Student: The target is a bacterial ABM domain-containing protein: MIRLNVFIQVEKSCRDKVLDIARKLTECSLKEPGCVAYDIFESSTRPDVLMICETWKDADALSIHEQTAHFVSYVGKMKELSEMKLEKFNF

The starting antibody Fv is: VH: EVQLVQSGAEVKKPGESLKISCKGSGYTFTHIDVGWVRQMPGKGLEWMGIIDPYFDNERYSPSFQGQVTISADKSITTAYLQWSSLKASDTAMYYCARGLASEKSIVLALWGQGTLVTVSS VL: DIVMTQTPLSSPVTLGQPASISCRSSQSLLDLDGITYLSWLQQRPGQPPRLLIYEVSNRDSGVPDRFSGSGAGTDFTLKISRVEAEDVGVYYCMQGVASPLTFGGGTKVEIK

Predicted starting complex, target first:
Amino acid sequence: MIRLNVFIQVEKSCRDKVLDIARKLTECSLKEPGCVAYDIFESSTRPDVLMICETWKDADALSIHEQTAHFVSYVGKMKELSEMKLEKFNF
Amino acid sequence: EVQLVQSGAEVKKPGESLKISCKGSGYTFTHIDVGWVRQMPGKGLEWMGIIDPYFDNERYSPSFQGQVTISADKSITTAYLQWSSLKASDTAMYYCARGLASEKSIVLALWGQGTLVTVSS
Amino acid sequence: DIVMTQTPLSSPVTLGQPASISCRSSQSLLDLDGITYLSWLQQRPGQPPRLLIYEVSNRDSGVPDRFSGSGAGTDFTLKISRVEAEDVGVYYCMQGVASPLTFGGGTKVEIK
Repeated sequence: MIRLNVFIQVEKSCRDKVLDIARKLTECSLKEPGCVAYDIFESSTRPDVLMICETWKDADALSIHEQTAHFVSYVGKMKELSEMKLEKFNF
Repeated sequence: EVQLVQSGAEVKKPGESLKISCKGSGYTFTHIDVGWVRQMPGKGLEWMGIIDPYFDNERYSPSFQGQVTISADKSITTAYLQWSSLKASDTAMYYCARGLASEKSIVLALWGQGTLVTVSS
Repeated sequence: DIVMTQTPLSSPVTLGQPASISCRSSQSLLDLDGITYLSWLQQRPGQPPRLLIYEVSNRDSGVPDRFSGSGAGTDFTLKISRVEAEDVGVYYCMQGVASPLTFGGGTKVEIK
């Protein structure tokens, strides 16, 4: 399985918009056959930090996810509104 | 202002290597994916693949997987398309293209001027 | 791969008359986000392609209102209400819902 942690740093003025985008991305991603887990989290101690946690069945499932229209559209919007850092783990 | 400028036309022989470039300007290069499209003489458009310069992640059409290398250098806002060994059948016009900014869906919205690659014996 | 089929292959039209181009996909272009990822491109002679229409019916910036798109699911139409000399070229539909991105075979619009 593949685990992704996507850390998002966002200014206060963009925070609600990025959360809305991330919630929509979460809804779409959970409907994908290869998605094991997907959710958006807010840091309780750092108000400018969010995190998306994802678990995918395998590399093929993740590749399919990254090529979906909803991924490219919503991740594209988040790139403009925030700074994102990805951590990837196989397990 | 916002533009994609491609490297100039190339005349090559079969077996030679080639790397063509696509420089983006007037926008934040890392925020928008860059794709490559082939148009063979008198033919339609073929999507070759795409690179996400933000995560340094490239994806290929199955027809072009292993045939070319797509890369980017974000320090000079430039995407590349590369062959290790050209074939005569690689003779075509090659376009780079990018999507729309932030609020739009996936589309090849902005196109470079094209790079004509001629491979002849 | 999603196959995109355009008709007609060639559309000779009289200046000032309408043109209509059809595009059919082998699968629905409606994504899980509720958006239909169908675009139309124009390629004038000797020029790169240009985006005309995205998400079925939205004109890109600077595209004249004589261009309109419609459709749903697998059937889409591009209409030019009154063809002008500058509209000569090849028109492509493109789907963006699934990789690989695929194009229709093109429709050549020319003045007769």

Where do they meet?

Tutor: Mostly along the target's helical residues from Glu66 to Glu80, plus Cys28, Lys31 and the strand around Met84. Antibody residues carry a VH or VL label and are numbered sequentially along each chain; unlabelled residues are the target's. All structures and outcomes here are computed, not measured.

Student: Round 1 pairs VH E103D in CDR-H3 with VL A98I in CDR-L3. The glutamate only grazes Lys77, and the alanine has no lasting contact. Is the variant a stronger or weaker binder?

Tutor: Stronger, by prediction, so it becomes the template, the design that further changes build on. VL Ile98 rests against Gln67, and VL Val97 and VL Ser99 gain backbone-to-backbone hydrogen bonds with Ala69 and Gln67, respectively. VH Asp103 makes no steady contact in this model. A better-seated CDR-L3 may explain the gain, but neither change is tested alone.

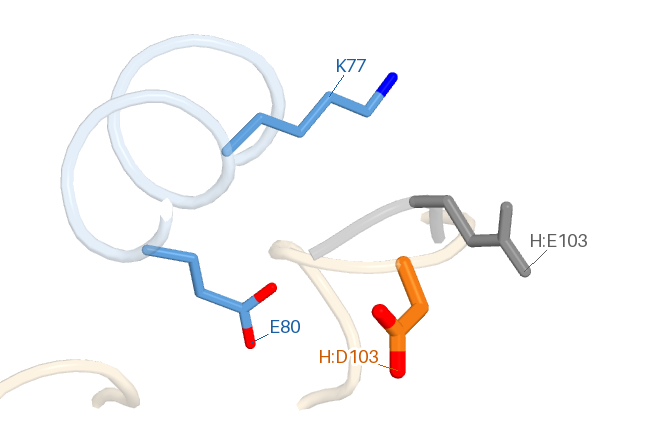
VH E103D near target Lys77 and Glu80, with the old side chain gray, the new one orange and target residues blue. Here and below, any dashes link polar atoms that lie close in one sampled model; the description keeps to bonds found in a majority of the models.

Student: Round 2 is VL S99L. The serine touches Gln67 and bonds to its backbone. Does the change damage binding?

Tutor: It doesn't; predicted binding improves, and the template takes it. Leucine keeps both interactions, while VH Arg59 stops touching Gln67. The larger nonpolar side chain may cover that glutamine better.

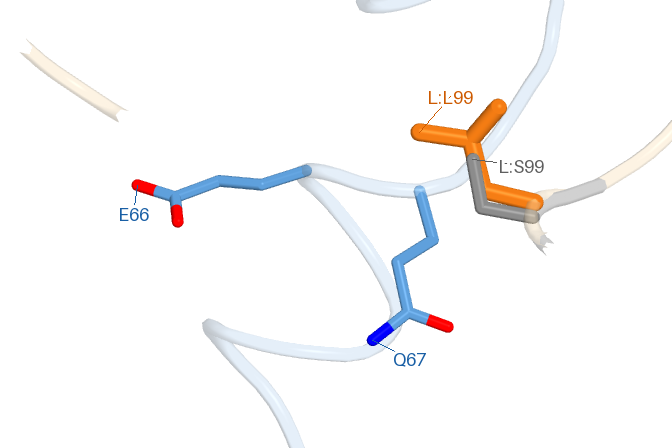
VL S99L beside target Glu66 and Gln67.

Student: In round 3, what happens with VH I106F? This CDR-H3 isoleucine lies against Ala69 and Val72.

Tutor: Modelled binding probably improves, and this change joins the template too. Phenylalanine keeps both contacts and reaches Gln67, while VH Asp103 settles against Ser73. The broad ring plausibly covers this small hydrophobic patch more fully.

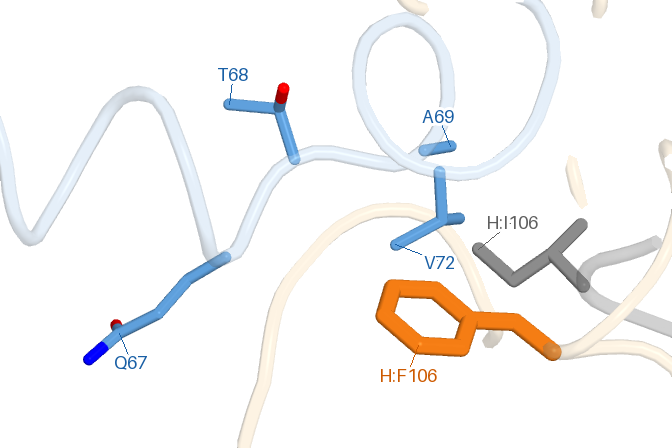
VH I106F with target Gln67, Thr68, Ala69 and Val72.

Student: Round 4 brings VH R59Q in CDR-H2, where arginine hydrogen-bonds to the Glu66 backbone. Stronger or weaker?

Tutor: Neither; it is predicted to bind equivalently, so the template stays. Glutamine only brushes Ser63, Glu66 and Gln67, while VH His31 gains a bond to the Lys79 backbone. The arginine's bond seems either minor or compensated.

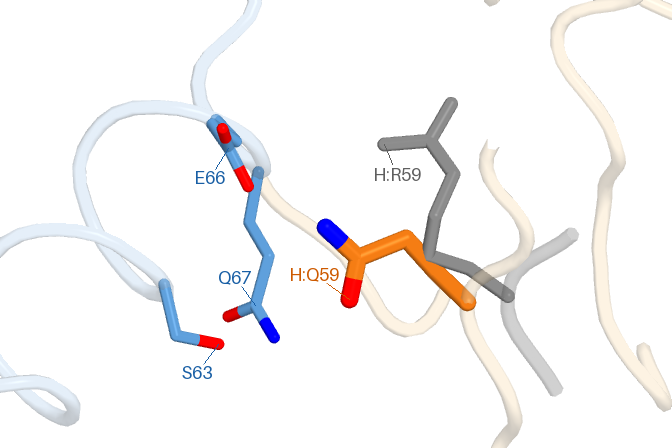
VH R59Q near target Ser63, Glu66 and Gln67.

Student: Round 5 is VL D33M in CDR-L1. The aspartate sits against His70 and Tyr74. Does this harm binding?

Tutor: It does; predicted binding suffers, and the change is dropped. Methionine keeps those neighbors and adds Ala69 and Ser73, so touching more is not enough. A short, polar side chain may suit this spot better.

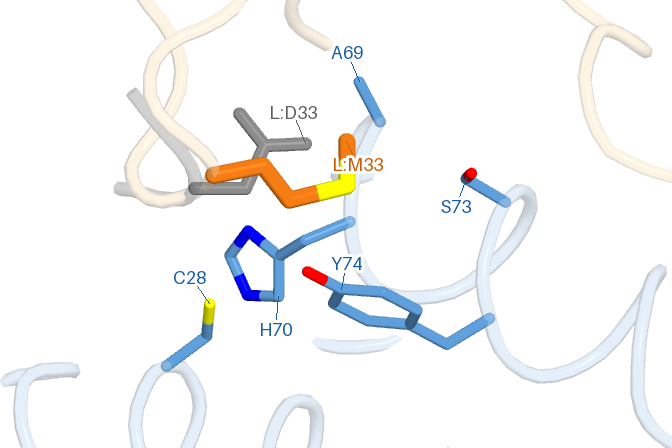
VL D33M with target Cys28, Ala69, His70, Ser73 and Tyr74.

Student: What does VL L32W do in round 6? The leucine nestles against Cys28, Lys31 and His70.

Tutor: Computed binding probably deteriorates, so leucine stays. Tryptophan touches Cys28 and Lys31 but loses His70, perhaps because its rigid rings are too large to fit among all three.

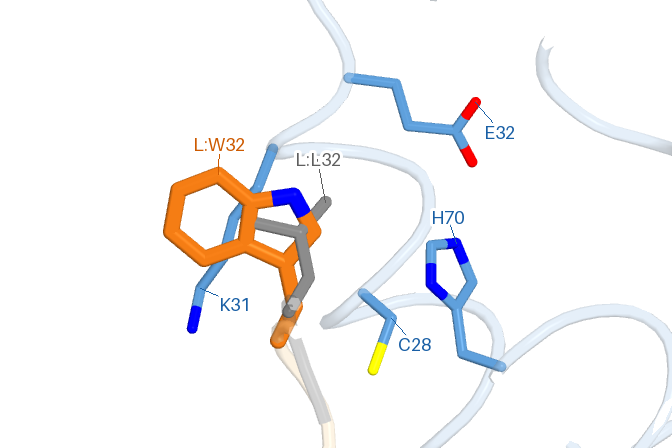
VL L32W with target Cys28, Lys31, Glu32 and His70.

Student: Round 7 is VH D103F. In the template, the aspartate touches Ser73 and Lys77, with a backbone hydrogen bond to the first and a salt bridge to the second. Stronger or weaker?

Tutor: Weaker in the prediction, and the template stands. Phenylalanine keeps the packing and backbone bond but cannot pair with the lysine's charge. That loss likely outweighs the new contacts between VH Ser102 and Gly76.

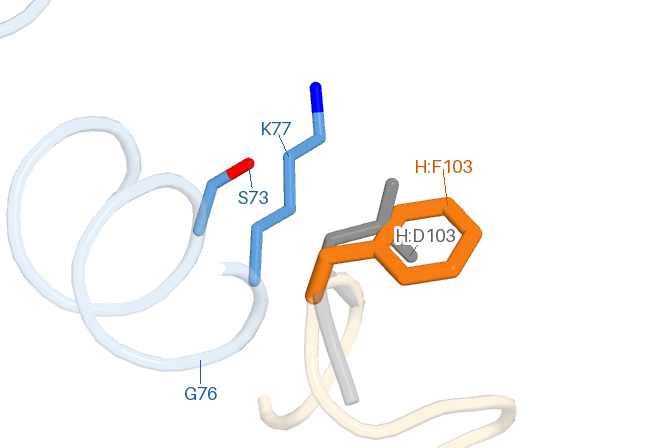
VH D103F beside target Ser73, Gly76 and Lys77.

Student: Round 8 tries VH D33I in CDR-H1, where aspartate forms a salt bridge with Lys79. Is binding damaged?

Tutor: It isn't; predicted binding is stable, and the template is unchanged. Isoleucine trades the bridge for contact with Val72, and VH Arg59 gains a salt bridge to Glu66. Those gains may compensate, and VH Asp52 still pairs with Lys79.

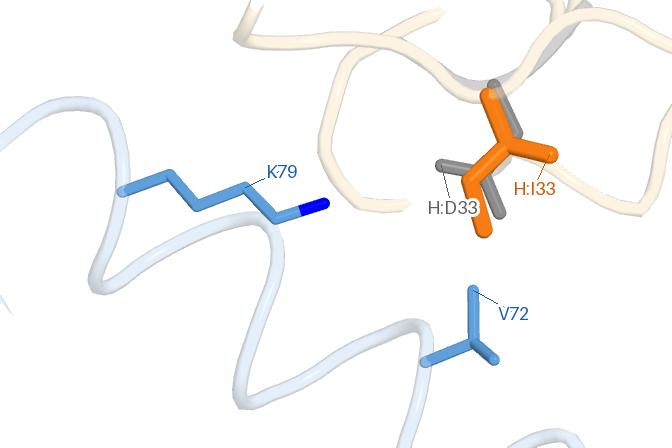
VH D33I near target Val72 and Lys79.

Student: What happens in round 9 with VH F55Y? This CDR-H2 ring leans on Lys79 and Met84.

Tutor: Modelled binding probably stays level, and the template keeps phenylalanine. Tyrosine merely skims both residues, while VH Tyr54 gains a hydrogen bond to Glu83, which may offset the looser packing.

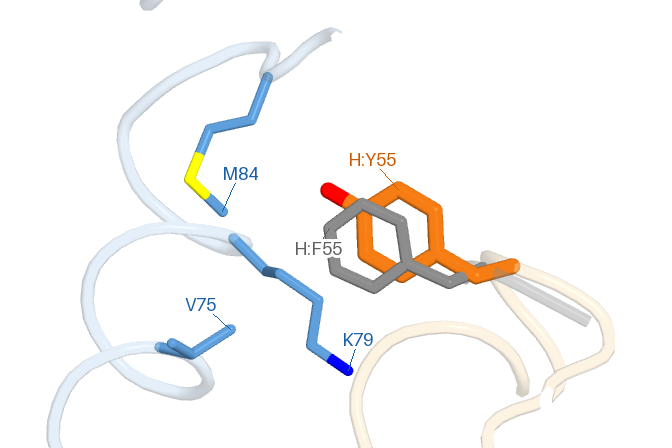
VH F55Y with target Val75, Lys79 and Met84.

Student: Round 10 is VH D103I, at the aspartate that holds Ser73 and Lys77. Stronger or weaker than the template?

Tutor: Much weaker, by prediction, and it is set aside. Isoleucine finds no stable contact, and VH Ser102 no longer lies against Glu80. Besides removing the charge, a side chain branched near the backbone may shift the loop.

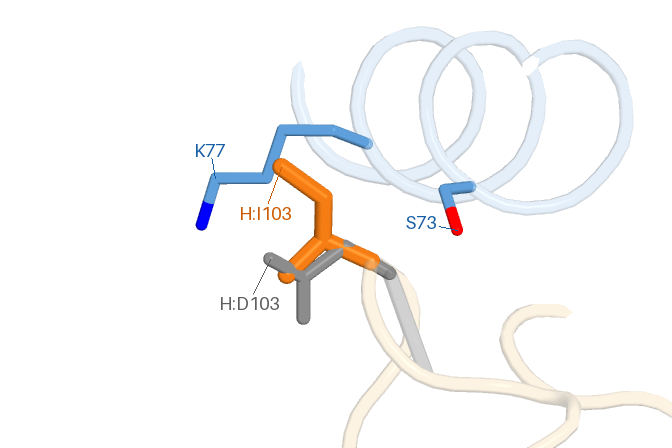
VH D103I near target Ser73 and Lys77.

Student: Round 11 makes VH D103L at that same partner of Ser73 and Lys77. Does it hurt binding?

Tutor: It does; predicted binding suffers badly, so aspartate stays. Leucine retains only the backbone bond to Ser73, and VH Ser102 loses its hold on Glu80. All three hydrophobic replacements forfeit the salt bridge; the two aliphatic ones also disturb the Glu80 contact, which may explain their greater cost.

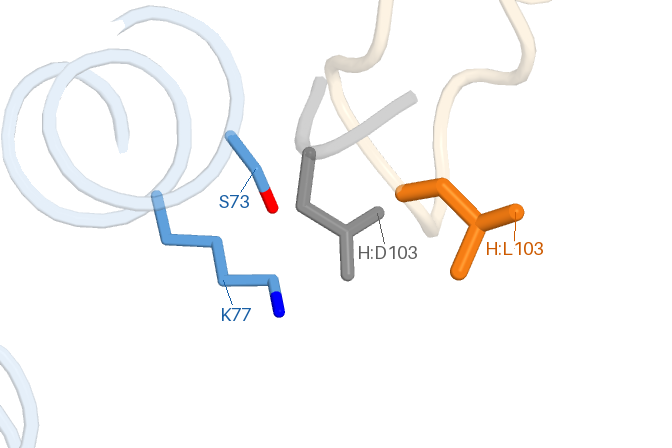
VH D103L near target Ser73 and Lys77.

Student: In round 12, what follows from VL D31Y? This CDR-L1 aspartate touches His70 and hydrogen-bonds to its side chain and backbone.

Tutor: Computed binding probably deteriorates sharply, and the change is not kept. Tyrosine touches Ala69 and still bonds to His70, but not to its backbone. VL Leu32 also loses Lys31, VH Phe106 loses Ala69, and VH Asp103 loses its Ser73 bond. The bulky ring seems to unsettle both chains.

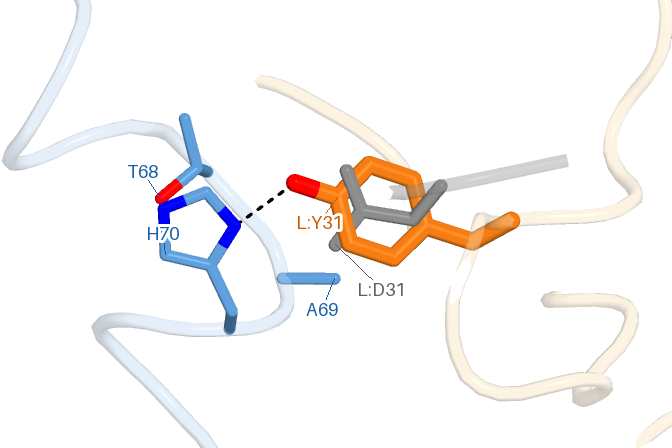
VL D31Y with target Thr68, Ala69 and His70.

Student: Round 13 is VH D33E, at the aspartate bridged to Lys79. Stronger or weaker?

Tutor: Neither; expected binding is equivalent, and the template remains. Glutamate only grazes Val72 and Lys79. Since both replacements here lose the bridge at no clear cost, it appears dispensable.

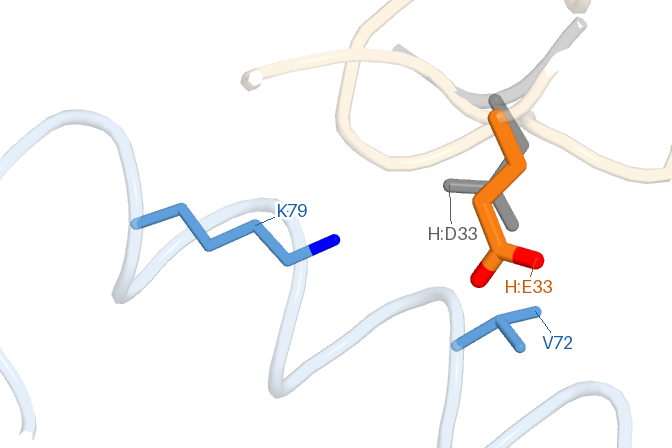
VH D33E near target Val72 and Lys79.

Student: Round 14 combines VH F55H and VH S102H. The phenylalanine contacts Lys79 and Met84, and the CDR-H3 serine touches and hydrogen-bonds to Glu80. Does the pair damage binding?

Tutor: It does; predicted binding suffers greatly, and neither is kept. The complex cannot be placed reliably, so contacts cannot explain the result or say which histidine matters more.

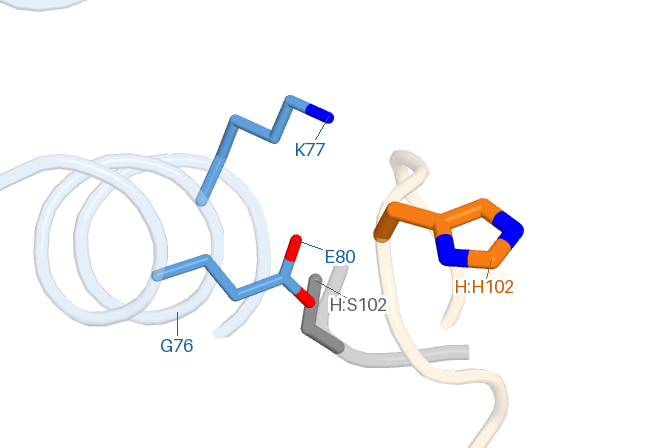
VH S102H with target Gly76, Lys77 and Glu80.

Student: Round 15 carries VH Y54L and VH F106I. The CDR-H2 tyrosine lies against Lys79 and Met84 and bonds to the Met84 backbone; the phenylalanine covers Gln67, Ala69 and Val72. What happens?

Tutor: Modelled binding probably falls steeply, so the template keeps both rings. VH Leu54 touches only Lys79, and VH Ile106 has no steady contact. Undoing round 3 likely contributes, and losing the Met84 bond may too, but their shares are unknown.

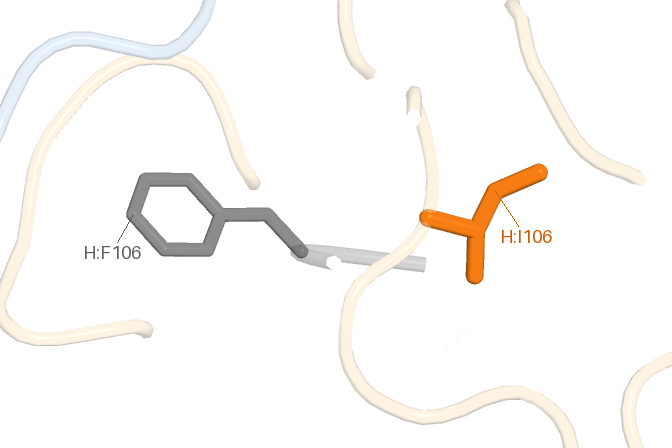
VH F106I, with the old binder laid onto the new pose and no target residue close enough to draw.

Student: Round 16 pairs VL L32S with VL L99V. The first leucine meets Cys28, Lys31 and His70; the second touches Gln67 and bonds to its backbone. Stronger or weaker?

Tutor: Far weaker in the prediction, and both are dropped. VL Val99 preserves the Gln67 interactions, whereas VL Ser32 swaps its packing for a hydrogen bond to His70. That makes the serine the likelier cause, though neither change is tested alone.

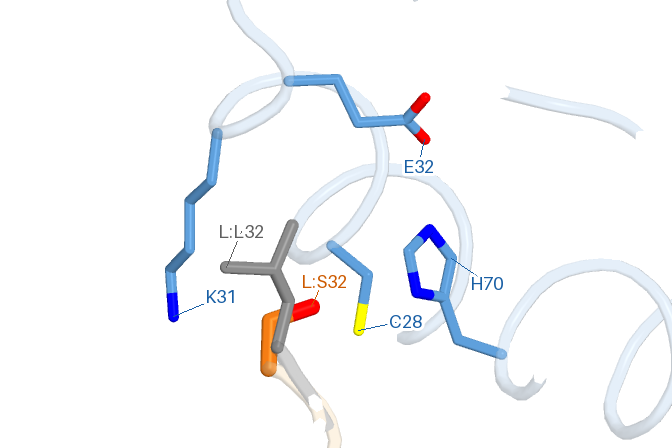
VL L32S with target Cys28, Lys31, Glu32 and His70.

Student: Round 17 is VL D33I, at the aspartate against His70 and Tyr74. Is binding harmed?

Tutor: It is; predicted binding suffers, and the template stands. Isoleucine keeps Tyr74 but loses His70. Together with methionine's result, this suggests that the aspartate's polarity or small size matters.

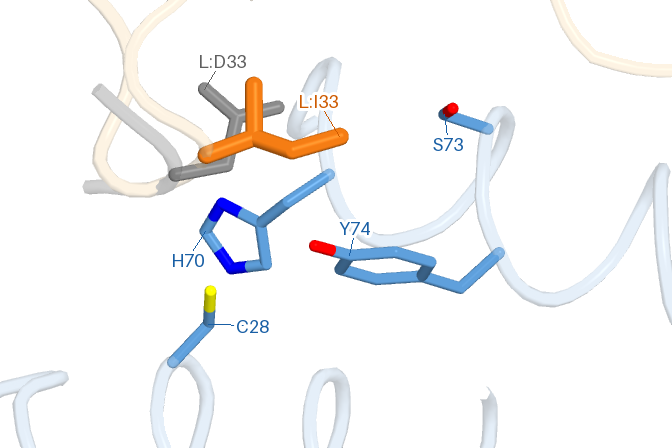
VL D33I with target Cys28, His70, Ser73 and Tyr74.

Student: Which design is best overall?

Tutor: The template from round 3, carrying VH E103D, VH I106F, VL A98I and VL S99L. It is predicted to bind far better than the start, with a confidently modelled interface. Its sequence is: VH: EVQLVQSGAEVKKPGESLKISCKGSGYTFTHIDVGWVRQMPGKGLEWMGIIDPYFDNERYSPSFQGQVTISADKSITTAYLQWSSLKASDTAMYYCARGLASDKSFVLALWGQGTLVTVSS VL: DIVMTQTPLSSPVTLGQPASISCRSSQSLLDLDGITYLSWLQQRPGQPPRLLIYEVSNRDSGVPDRFSGSGAGTDFTLKISRVEAEDVGVYYCMQGVILPLTFGGGTKVEIK

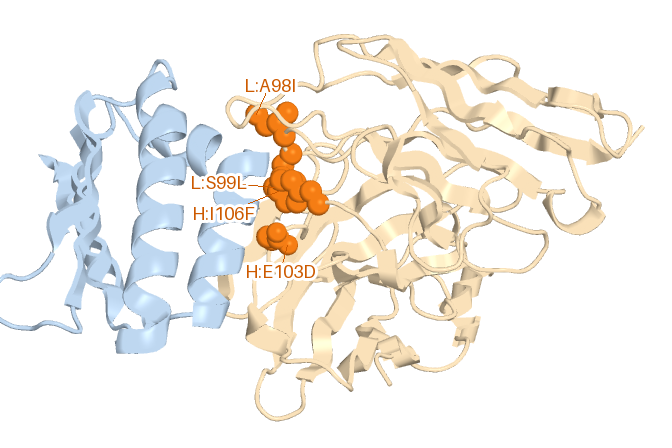
The whole final complex, with the target pale blue, the binder pale orange and side chains that differ from the start as orange spheres.

Student: So what does this target want from a binder?

Tutor: The predictions favor nonpolar cover over Gln67, Ala69 and Val72: an aromatic ring at VH 106 and leucine at VL 99, alongside VL Ile98 and the CDR-L3 backbone bonds. They favor aspartate at VH 103, opposite Lys77, and at VL 31 and VL 33, around His70. At VL 32, a medium-sized leucine spans Cys28, Lys31 and His70. VH Tyr54 on Met84 and VH Ser102 on Glu80 look worth keeping, though that evidence comes from paired changes.

VH 33, VH 55 and VH 59 tolerate the single changes tried, without gain. The predictions argue against hydrophobic replacements at VH 103 or VL 33 and bulky rings at VL 31 or VL 32, even where the new side chain touches more of the target.